The target is a DUF2493 domain-containing protein from Brachyspira: MKIMKYLIAGSRDFNNYNLLLQVLSQYKKPDIIIEGGARGADLLGKRFAKDNNIECQEYKANWEKFGKSAGYRRNAEMVNQLNYNDIAFIFWDGKSKGTKHTIDLCNKKNIKTIITYF

The starting binder is a nanobody (VHH) of 122 residues: EVQLVESGGGLVQPGGSLRLSCAASGFHIYIFAKAWYRQAPGKGRELVAGILGSGSTKYADSVKGRFTISRDNAKNTLYLQMNSLRPEDTAVYYCAAELGGSLLRASEFQYWGQGTLVTVSS

Modelled complex:
Amino acid sequence: MKIMKYLIAGSRDFNNYNLLLQVLSQYKKPDIIIEGGARGADLLGKRFAKDNNIECQEYKANWEKFGKSAGYRRNAEMVNQLNYNDIAFIFWDGKSKGTKHTIDLCNKKNIKTIITYF
Amino acid sequence: EVQLVESGGGLVQPGGSLRLSCAASGFHIYIFAKAWYRQAPGKGRELVAGILGSGSTKYADSVKGRFTISRDNAKNTLYLQMNSLRPEDTAVYYCAAELGGSLLRASEFQYWGQGTLVTVSS
Repeated sequence: MKIMKYLIAGSRDFNNYNLLLQVLSQYKKPDIIIEGGARGADLLGKRFAKDNNIECQEYKANWEKFGKSAGYRRNAEMVNQLNYNDIAFIFWDGKSKGTKHTIDLCNKKNIKTIITYF
Repeated sequence: EVQLVESGGGLVQPGGSLRLSCAASGFHIYIFAKAWYRQAPGKGRELVAGILGSGSTKYADSVKGRFTISRDNAKNTLYLQMNSLRPEDTAVYYCAAELGGSLLRASEFQYWGQGTLVTVSS
């Protein structure tokens, strides 16, 4: 059985759920949504999973244990779950360094990456 | 381009059954609120049945227990199974869809099909 996963990631100030839906409407329903537990794109990814009855795997950063590096560690954990059949959907203001990090990781792993700038 | 195309309408005797289909193209329907509306001659459009991306459904009181809305996300198709048909079910049936919709009002739906005629008569 082939499991298809979508990573939903992006800037904390992304709040346009309709834009997220428009982008995702062009792709098949995934089996799993992966998101990072932050505000913005992550929260909308979680909402998308709920609104469509899709399993959601949330990867929260452990700020208490890892401090400033927690976000980057969490990004690596999420991208590590993806393989060549999966897709990363990134909603980026063009500025967020955390979002840039996720994009770079996806590119290094040759993950199909759809970037929507806002 | 988003398109919705209904089929399966026709003439049927009271007590009979029909299955309507709505084929969608240009998007994957699972993500939309989806509904069947009907319009009898000289009447306004009324909601018959709706289904959300979550799978939650809504039915008009006049069709509960007789009609079933369903979807096949793989075939990108919405269905309406109509059983125990009555002459008052005679209408043009429309398929409608909207991103993020709530099934509350017809004015919320952005995409509509051309309709398929259902006639229930002896």

The site combines helical target residues, including L21, Q22, L24, S25, Q26, F48, D51 and N52, with a loop running from Y27 to P30. Numbering is sequential along each chain and follows no antibody scheme. Every structure and outcome described here is a model's prediction, not an experimental finding.

The binder's CDR1 supplies most of the starting interface, through G26, H28, Y30 and I31. In CDR2, S54 forms a backbone hydrogen bond with target D51, and in CDR3, L99 rests against target L21 and Q22. Framework R71 lies near the like charge of target K29. Each candidate is made from, and compared with, the best design so far, called the reference.

The first candidate, F27->S + H28->Y + I31->Y, is predicted to weaken binding greatly. In the reference, binder F27 only grazes target S25 and Q26, H28 lies along target Q26, Y27 and K28, and I31 sits among target L21, L24, S25 and F48. The candidate has no reliable modelled placement. Tyrosine may be too bulky for these CDR1 positions, but the effects of the substitutions cannot be separated.

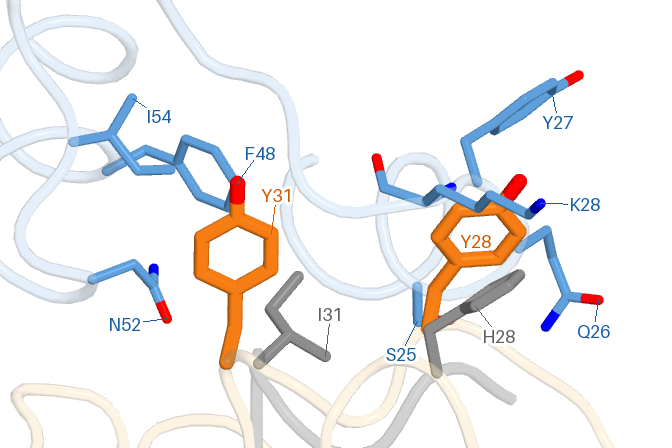
I31->Y and H28->Y laid onto the reference pose, with old side chains in gray, new ones in orange and target residues, including S25, K28 and F48, in blue. Only one of the repeated predictions is pictured each time, with dashes for its possible hydrogen bonds; a bond that most other predictions lack is treated as absent in the text.

Y30->W is predicted to weaken binding. The binder's tyrosine spans target K28 and K29 in the loop and F48 and N52 in a helix. Tryptophan keeps these partners, reaches target P30 and I54, and hydrogen-bonds to the backbone of target Y27. The added contacts do not explain the loss, though the larger ring may fit only with some strain.

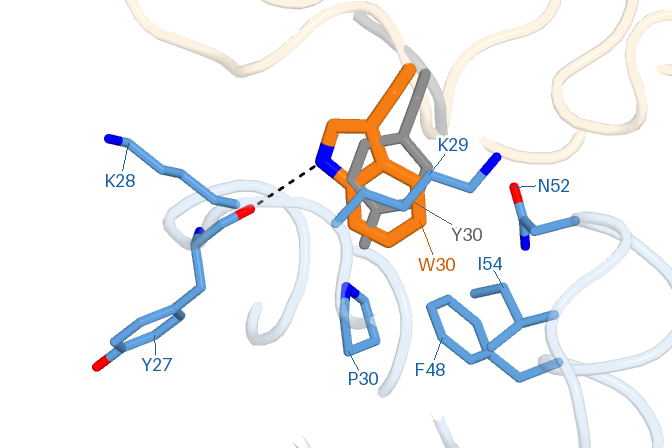
Y30->W beside target Y27 to P30, F48, N52 and I54.

For I31->L, the prediction is much weaker binding. Isoleucine fits against the largely hydrophobic patch of target L21, L24, S25 and F48, whereas leucine leaves the binder's position uncertain. The two are equal in size, which suggests that shape matters here: isoleucine branches at the beta carbon, next to the backbone, and leucine one carbon farther out.

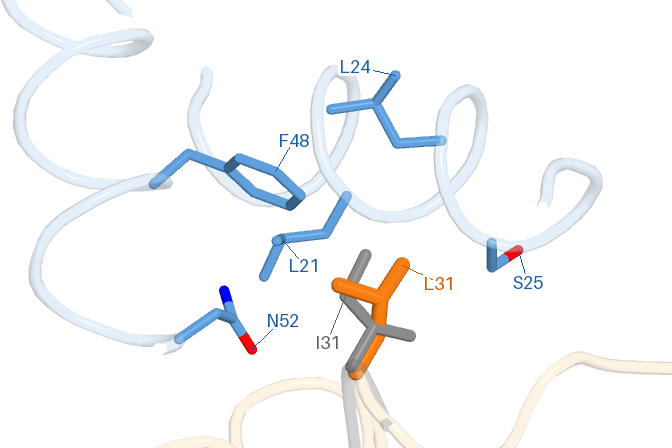
I31->L with target L21, L24, S25, F48 and N52.

K34->L is predicted to strengthen binding, and this candidate becomes the reference. Neither side chain at this CDR1 position makes lasting contact with the target. The benefit is presumably indirect, perhaps because a nonpolar residue supports the base of the loop better than a charged one.

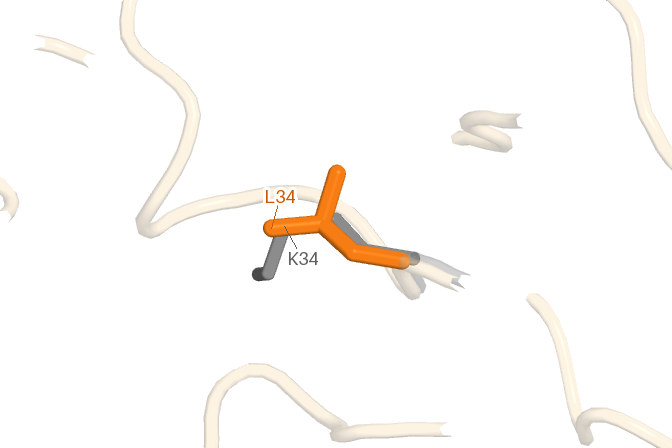
K34->L, with no target residue near enough to draw.

L103->G leaves predicted binding about the same. This CDR3 residue does not steadily engage the target as either leucine or glycine, so its side chain appears dispensable. The reference keeps L103.

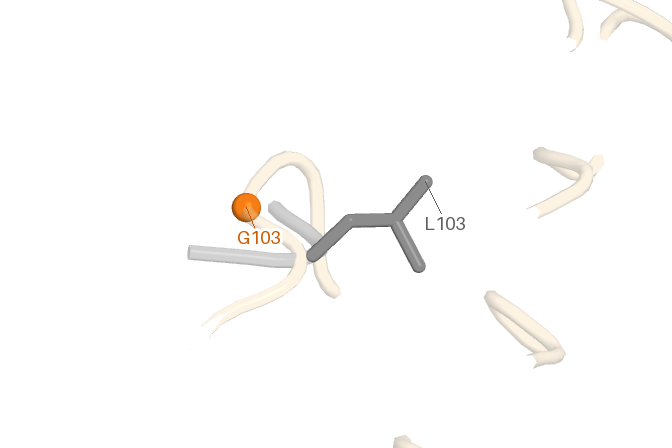
L103->G, with no target residue in view.

Together, H28->Q + Y30->W + S54->D are predicted to weaken binding. Glutamine preserves the backbone hydrogen bond to target S25 and now leans on that residue, but loses target K28. Tryptophan makes the same broader contacts as before, and aspartate retains the backbone bond to target D51, although it brings one acidic residue near another. Since Y30->W is unfavorable alone, the result says little about its companions.

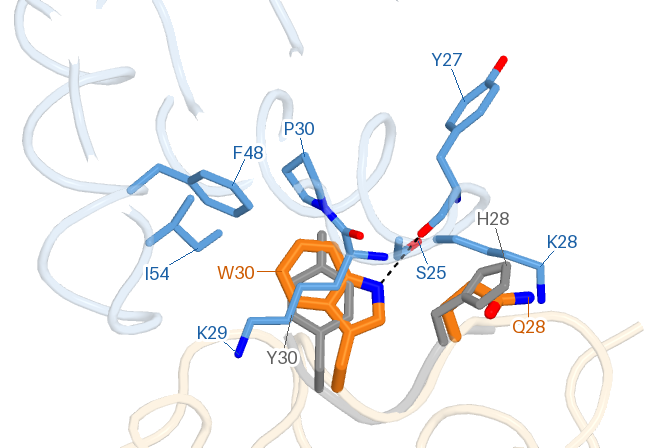
Y30->W and H28->Q near target S25, Y27 to P30 and F48.

With I31->V, predicted binding is essentially unchanged, and the reference stands. The shorter valine holds target S25 and F48 but no longer reaches L21 and L24, while binder H28 gains packing against target S25. Valine shares isoleucine's beta branch, so the contrast with leucine suggests that branching matters more than reach.

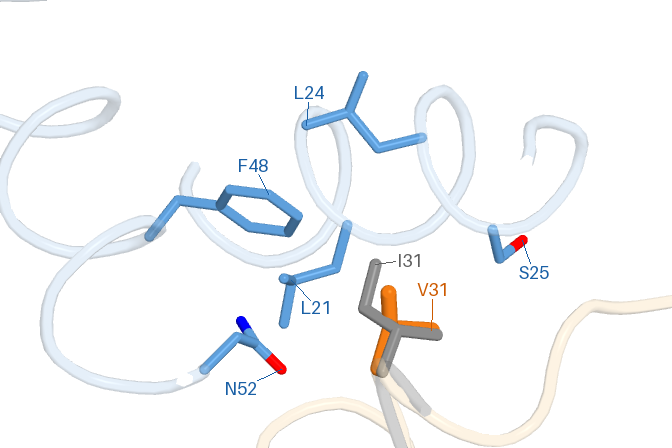
I31->V facing target L21, L24, S25, F48 and N52.

F32->D is predicted to weaken binding sharply. The binder's phenylalanine only brushes target S25, yet with aspartate no dependable complex emerges. So slight a contact hardly explains the loss. The ring may help to organize CDR1, or a charge may be poorly tolerated this near the interface.

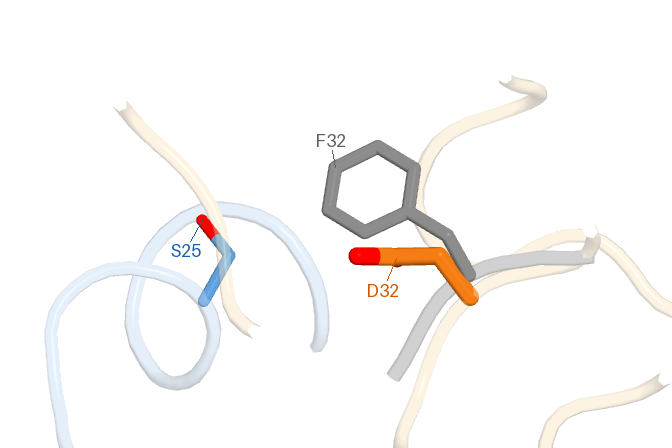
F32->D laid onto the reference pose, beside target S25.

A large loss of predicted binding follows G26->Y + Y30->L + G100->V. In the reference, the backbone of binder G26 hydrogen-bonds to target Q26, Y30 bridges the target's loop and helix, and G100 lightly touches target L21. The candidate cannot be placed with confidence. Replacing glycines restricts the backbone, and leucine lacks tyrosine's flat ring, but no one substitution can be blamed.

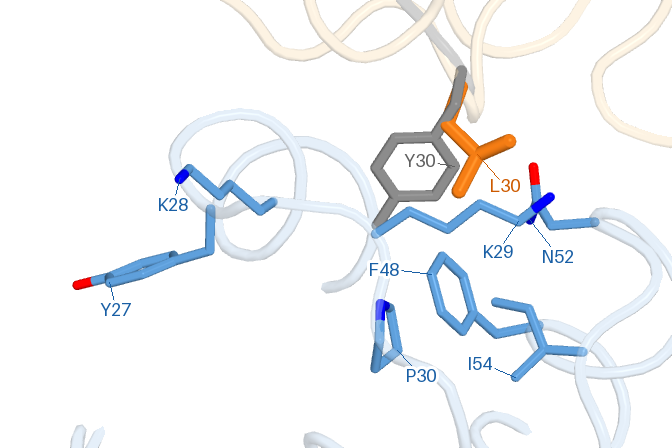
Y30->L laid onto the reference pose, near target K28, K29, F48 and N52.

G100->F is predicted to weaken binding. Where glycine skims target L21, phenylalanine packs against both N18 and L21, and binder L99 gains contact with target S25. Meanwhile CDR1 loses the backbone hydrogen bonds from binder G26 to target Q26 and from binder H28 to target S25. Extra bulk in CDR3 seems to shift the binder, gaining local packing at a greater cost elsewhere.

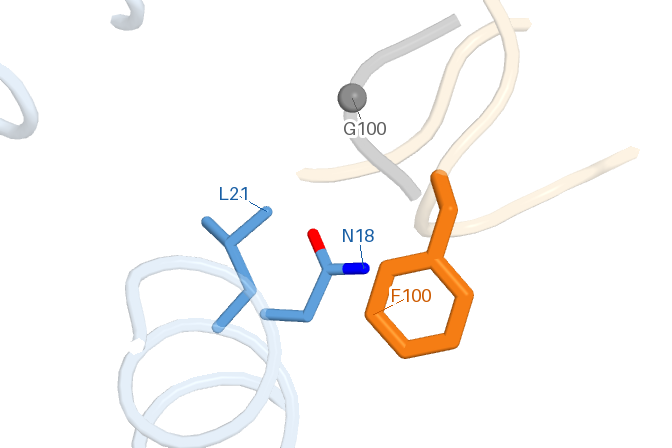
G100->F next to target N18 and L21.

Predicted binding weakens with H28->V. The hydrogen bond to target S25 survives, as a bond between backbones can when a side chain changes. Valine, however, packs against target S25 and Y27 and gives up Q26 and K28. The flat, polar histidine ring probably suits this stretch better than a small aliphatic group.

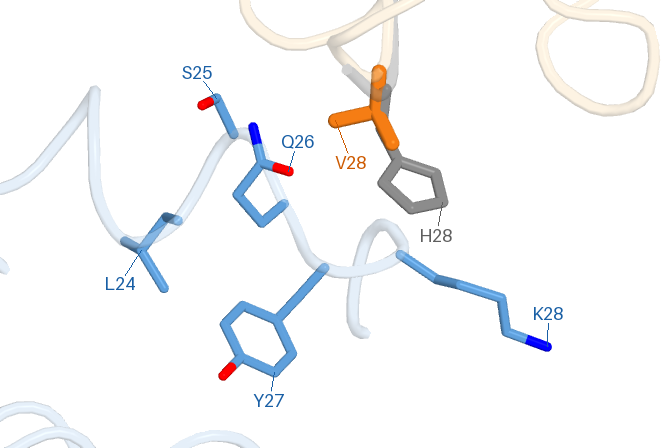
H28->V along target L24 to K28.

H28->L is predicted to weaken binding severely. Like valine, leucine keeps the backbone bond, touches target S25 and Y27, and loses Q26 and K28. A longer aliphatic chain thus fails to recover histidine's partners, although the contacts do not show why it fares worse than valine.

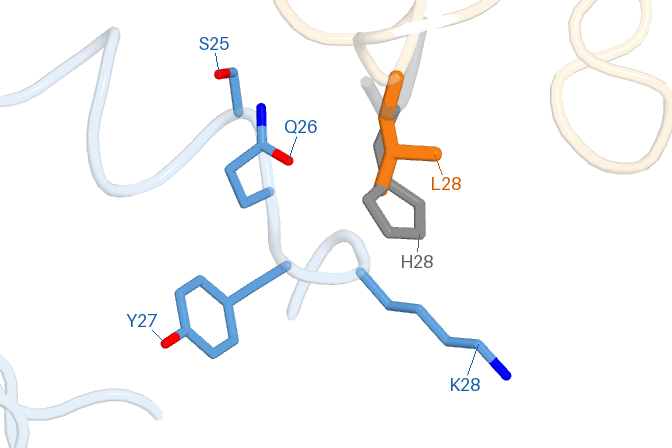
H28->L along target S25 to K28.

The candidate H28->T + R105->L + E108->D is expected to bind far more weakly. Threonine retains the backbone bond and adds hydrogen bonds to the backbone of target S25 and Y27, but its packing shrinks to Y27 alone. Binder positions 105 and 108 make no persistent target contact before or after. Losing histidine is a plausible cause, given the single substitutions there, though the CDR3 changes may contribute.

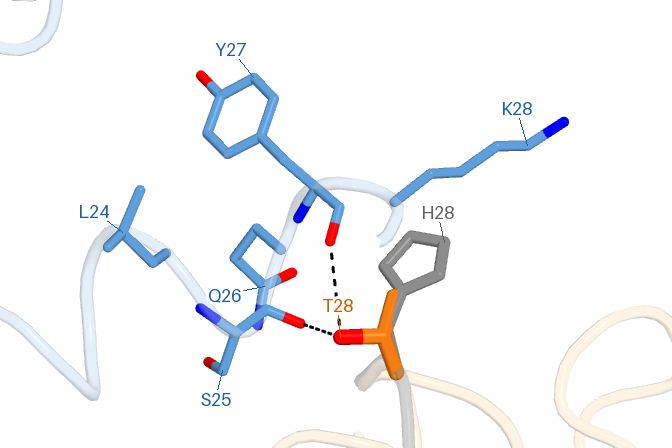
H28->T beside target L24 to K28.

G53->Y is predicted to weaken binding greatly. This CDR2 glycine sits just within touch of target D51 and N52, next to the backbone bond made by binder S54. With tyrosine, the binder finds no convincing pose. A likely reading is that the loop approaches the target helix too closely to admit a large ring.

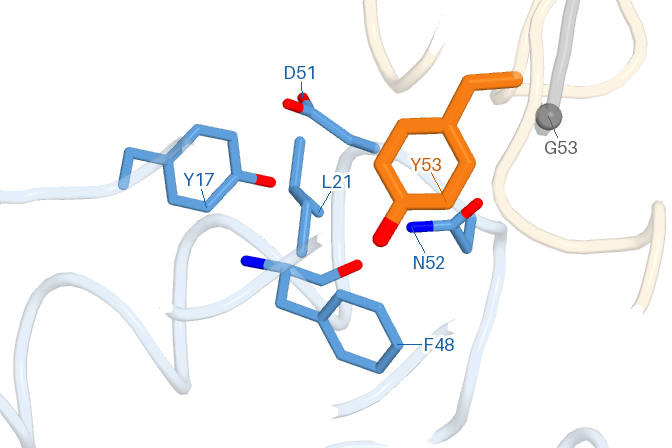
G53->Y laid onto the reference pose, with target Y17, L21, F48, D51 and N52.

Stronger binding is predicted for F109->M, which joins K34->L in the new reference. Neither phenylalanine nor methionine at this CDR3 position holds a contact with the target, so the interface offers no explanation. The more flexible side chain may settle better within the binder itself.

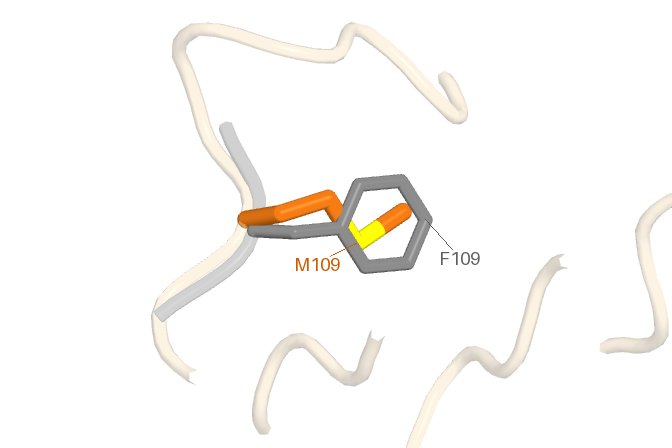
F109->M, with no target residue close enough to show.

On this reference, L103->G again makes no appreciable difference to predicted binding and is not carried forward. Steady target contact is still absent with either residue, which supports the view that this side chain contributes little.

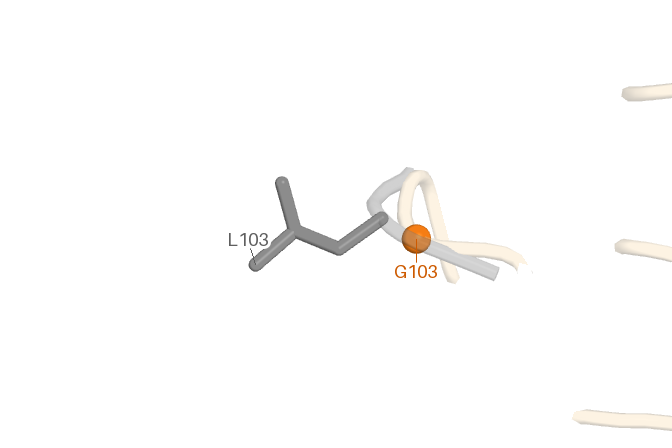
L103->G, with no target residue within drawing range.

Y30->W, made on the same reference, is predicted to weaken binding markedly. Tryptophan once more adds target P30 and I54 and the hydrogen bond to the Y27 backbone. The contacts do not reveal why the penalty is now larger, but on both backgrounds a more extensive set of contacts accompanies a poorer prediction.

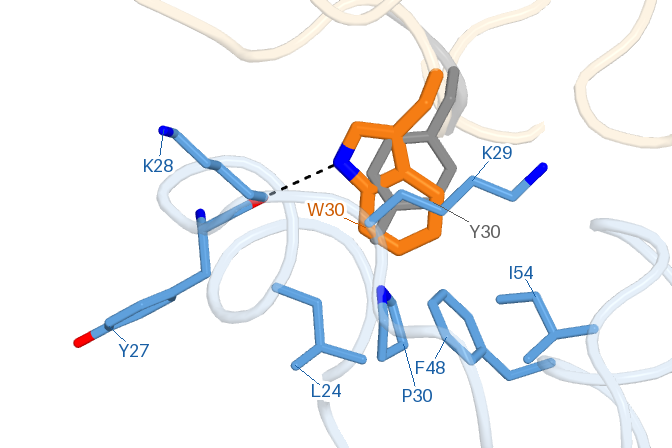
Y30->W among target L24, Y27 to P30, F48 and I54.

I31->V + E98->L + L104->F is predicted to strengthen binding, and all three substitutions enter the reference. Valine again keeps target S25 and F48 while releasing L21 and L24. Binder H28 gains packing against target S25, and binder Y30 against target P30. Positions 98 and 104 in CDR3 have no stable target contact in either form. Because I31->V alone is neutral on an earlier reference, the CDR3 changes may help indirectly, but the gain can be assigned only to the combination.

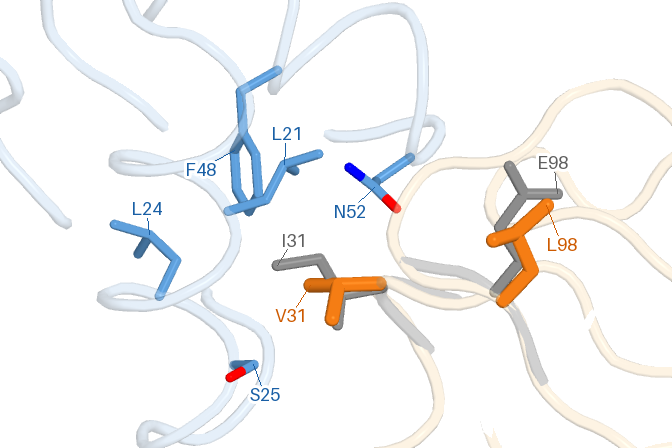
I31->V and E98->L, with target L21, L24, S25, F48 and N52.

This candidate is the best overall. It differs from the start by I31->V + K34->L + E98->L + L104->F + F109->M, has a confidently modelled interface, and is predicted to bind far more strongly.

Its sequence is: EVQLVESGGGLVQPGGSLRLSCAASGFHIYVFALAWYRQAPGKGRELVAGILGSGSTKYADSVKGRFTISRDNAKNTLYLQMNSLRPEDTAVYYCAALLGGSLFRASEMQYWGQGTLVTVSS

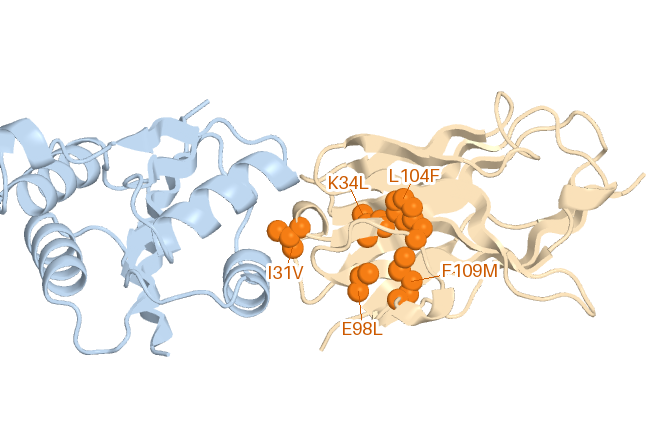
The whole final complex, with the target in pale blue, the binder in pale orange and the side chains that differ from the start as orange spheres.

For this target, the predictions favor an interface carried by CDR1. Binder G26 and H28 supply backbone hydrogen bonds to target Q26 and S25. Histidine is preferred at binder position 28, covering target S25 to K28, and tyrosine at position 30, bridging the target loop to F48 and N52. Position 31 calls for a beta-branched hydrophobic residue, isoleucine or valine, against target S25 and F48. Binder S54 completes the interface with its backbone bond to target D51, as does L99 by packing on target L21 and Q22.

The predictions disfavor aliphatic replacements for binder H28, tryptophan at 30, leucine at 31, aspartate in place of F32, and aromatic rings in place of G53 or G100. They favor preserving the shape of the contact surface and varying residues outside it, with nonpolar side chains such as L34, M109 and, in combination with V31, L98 and F104.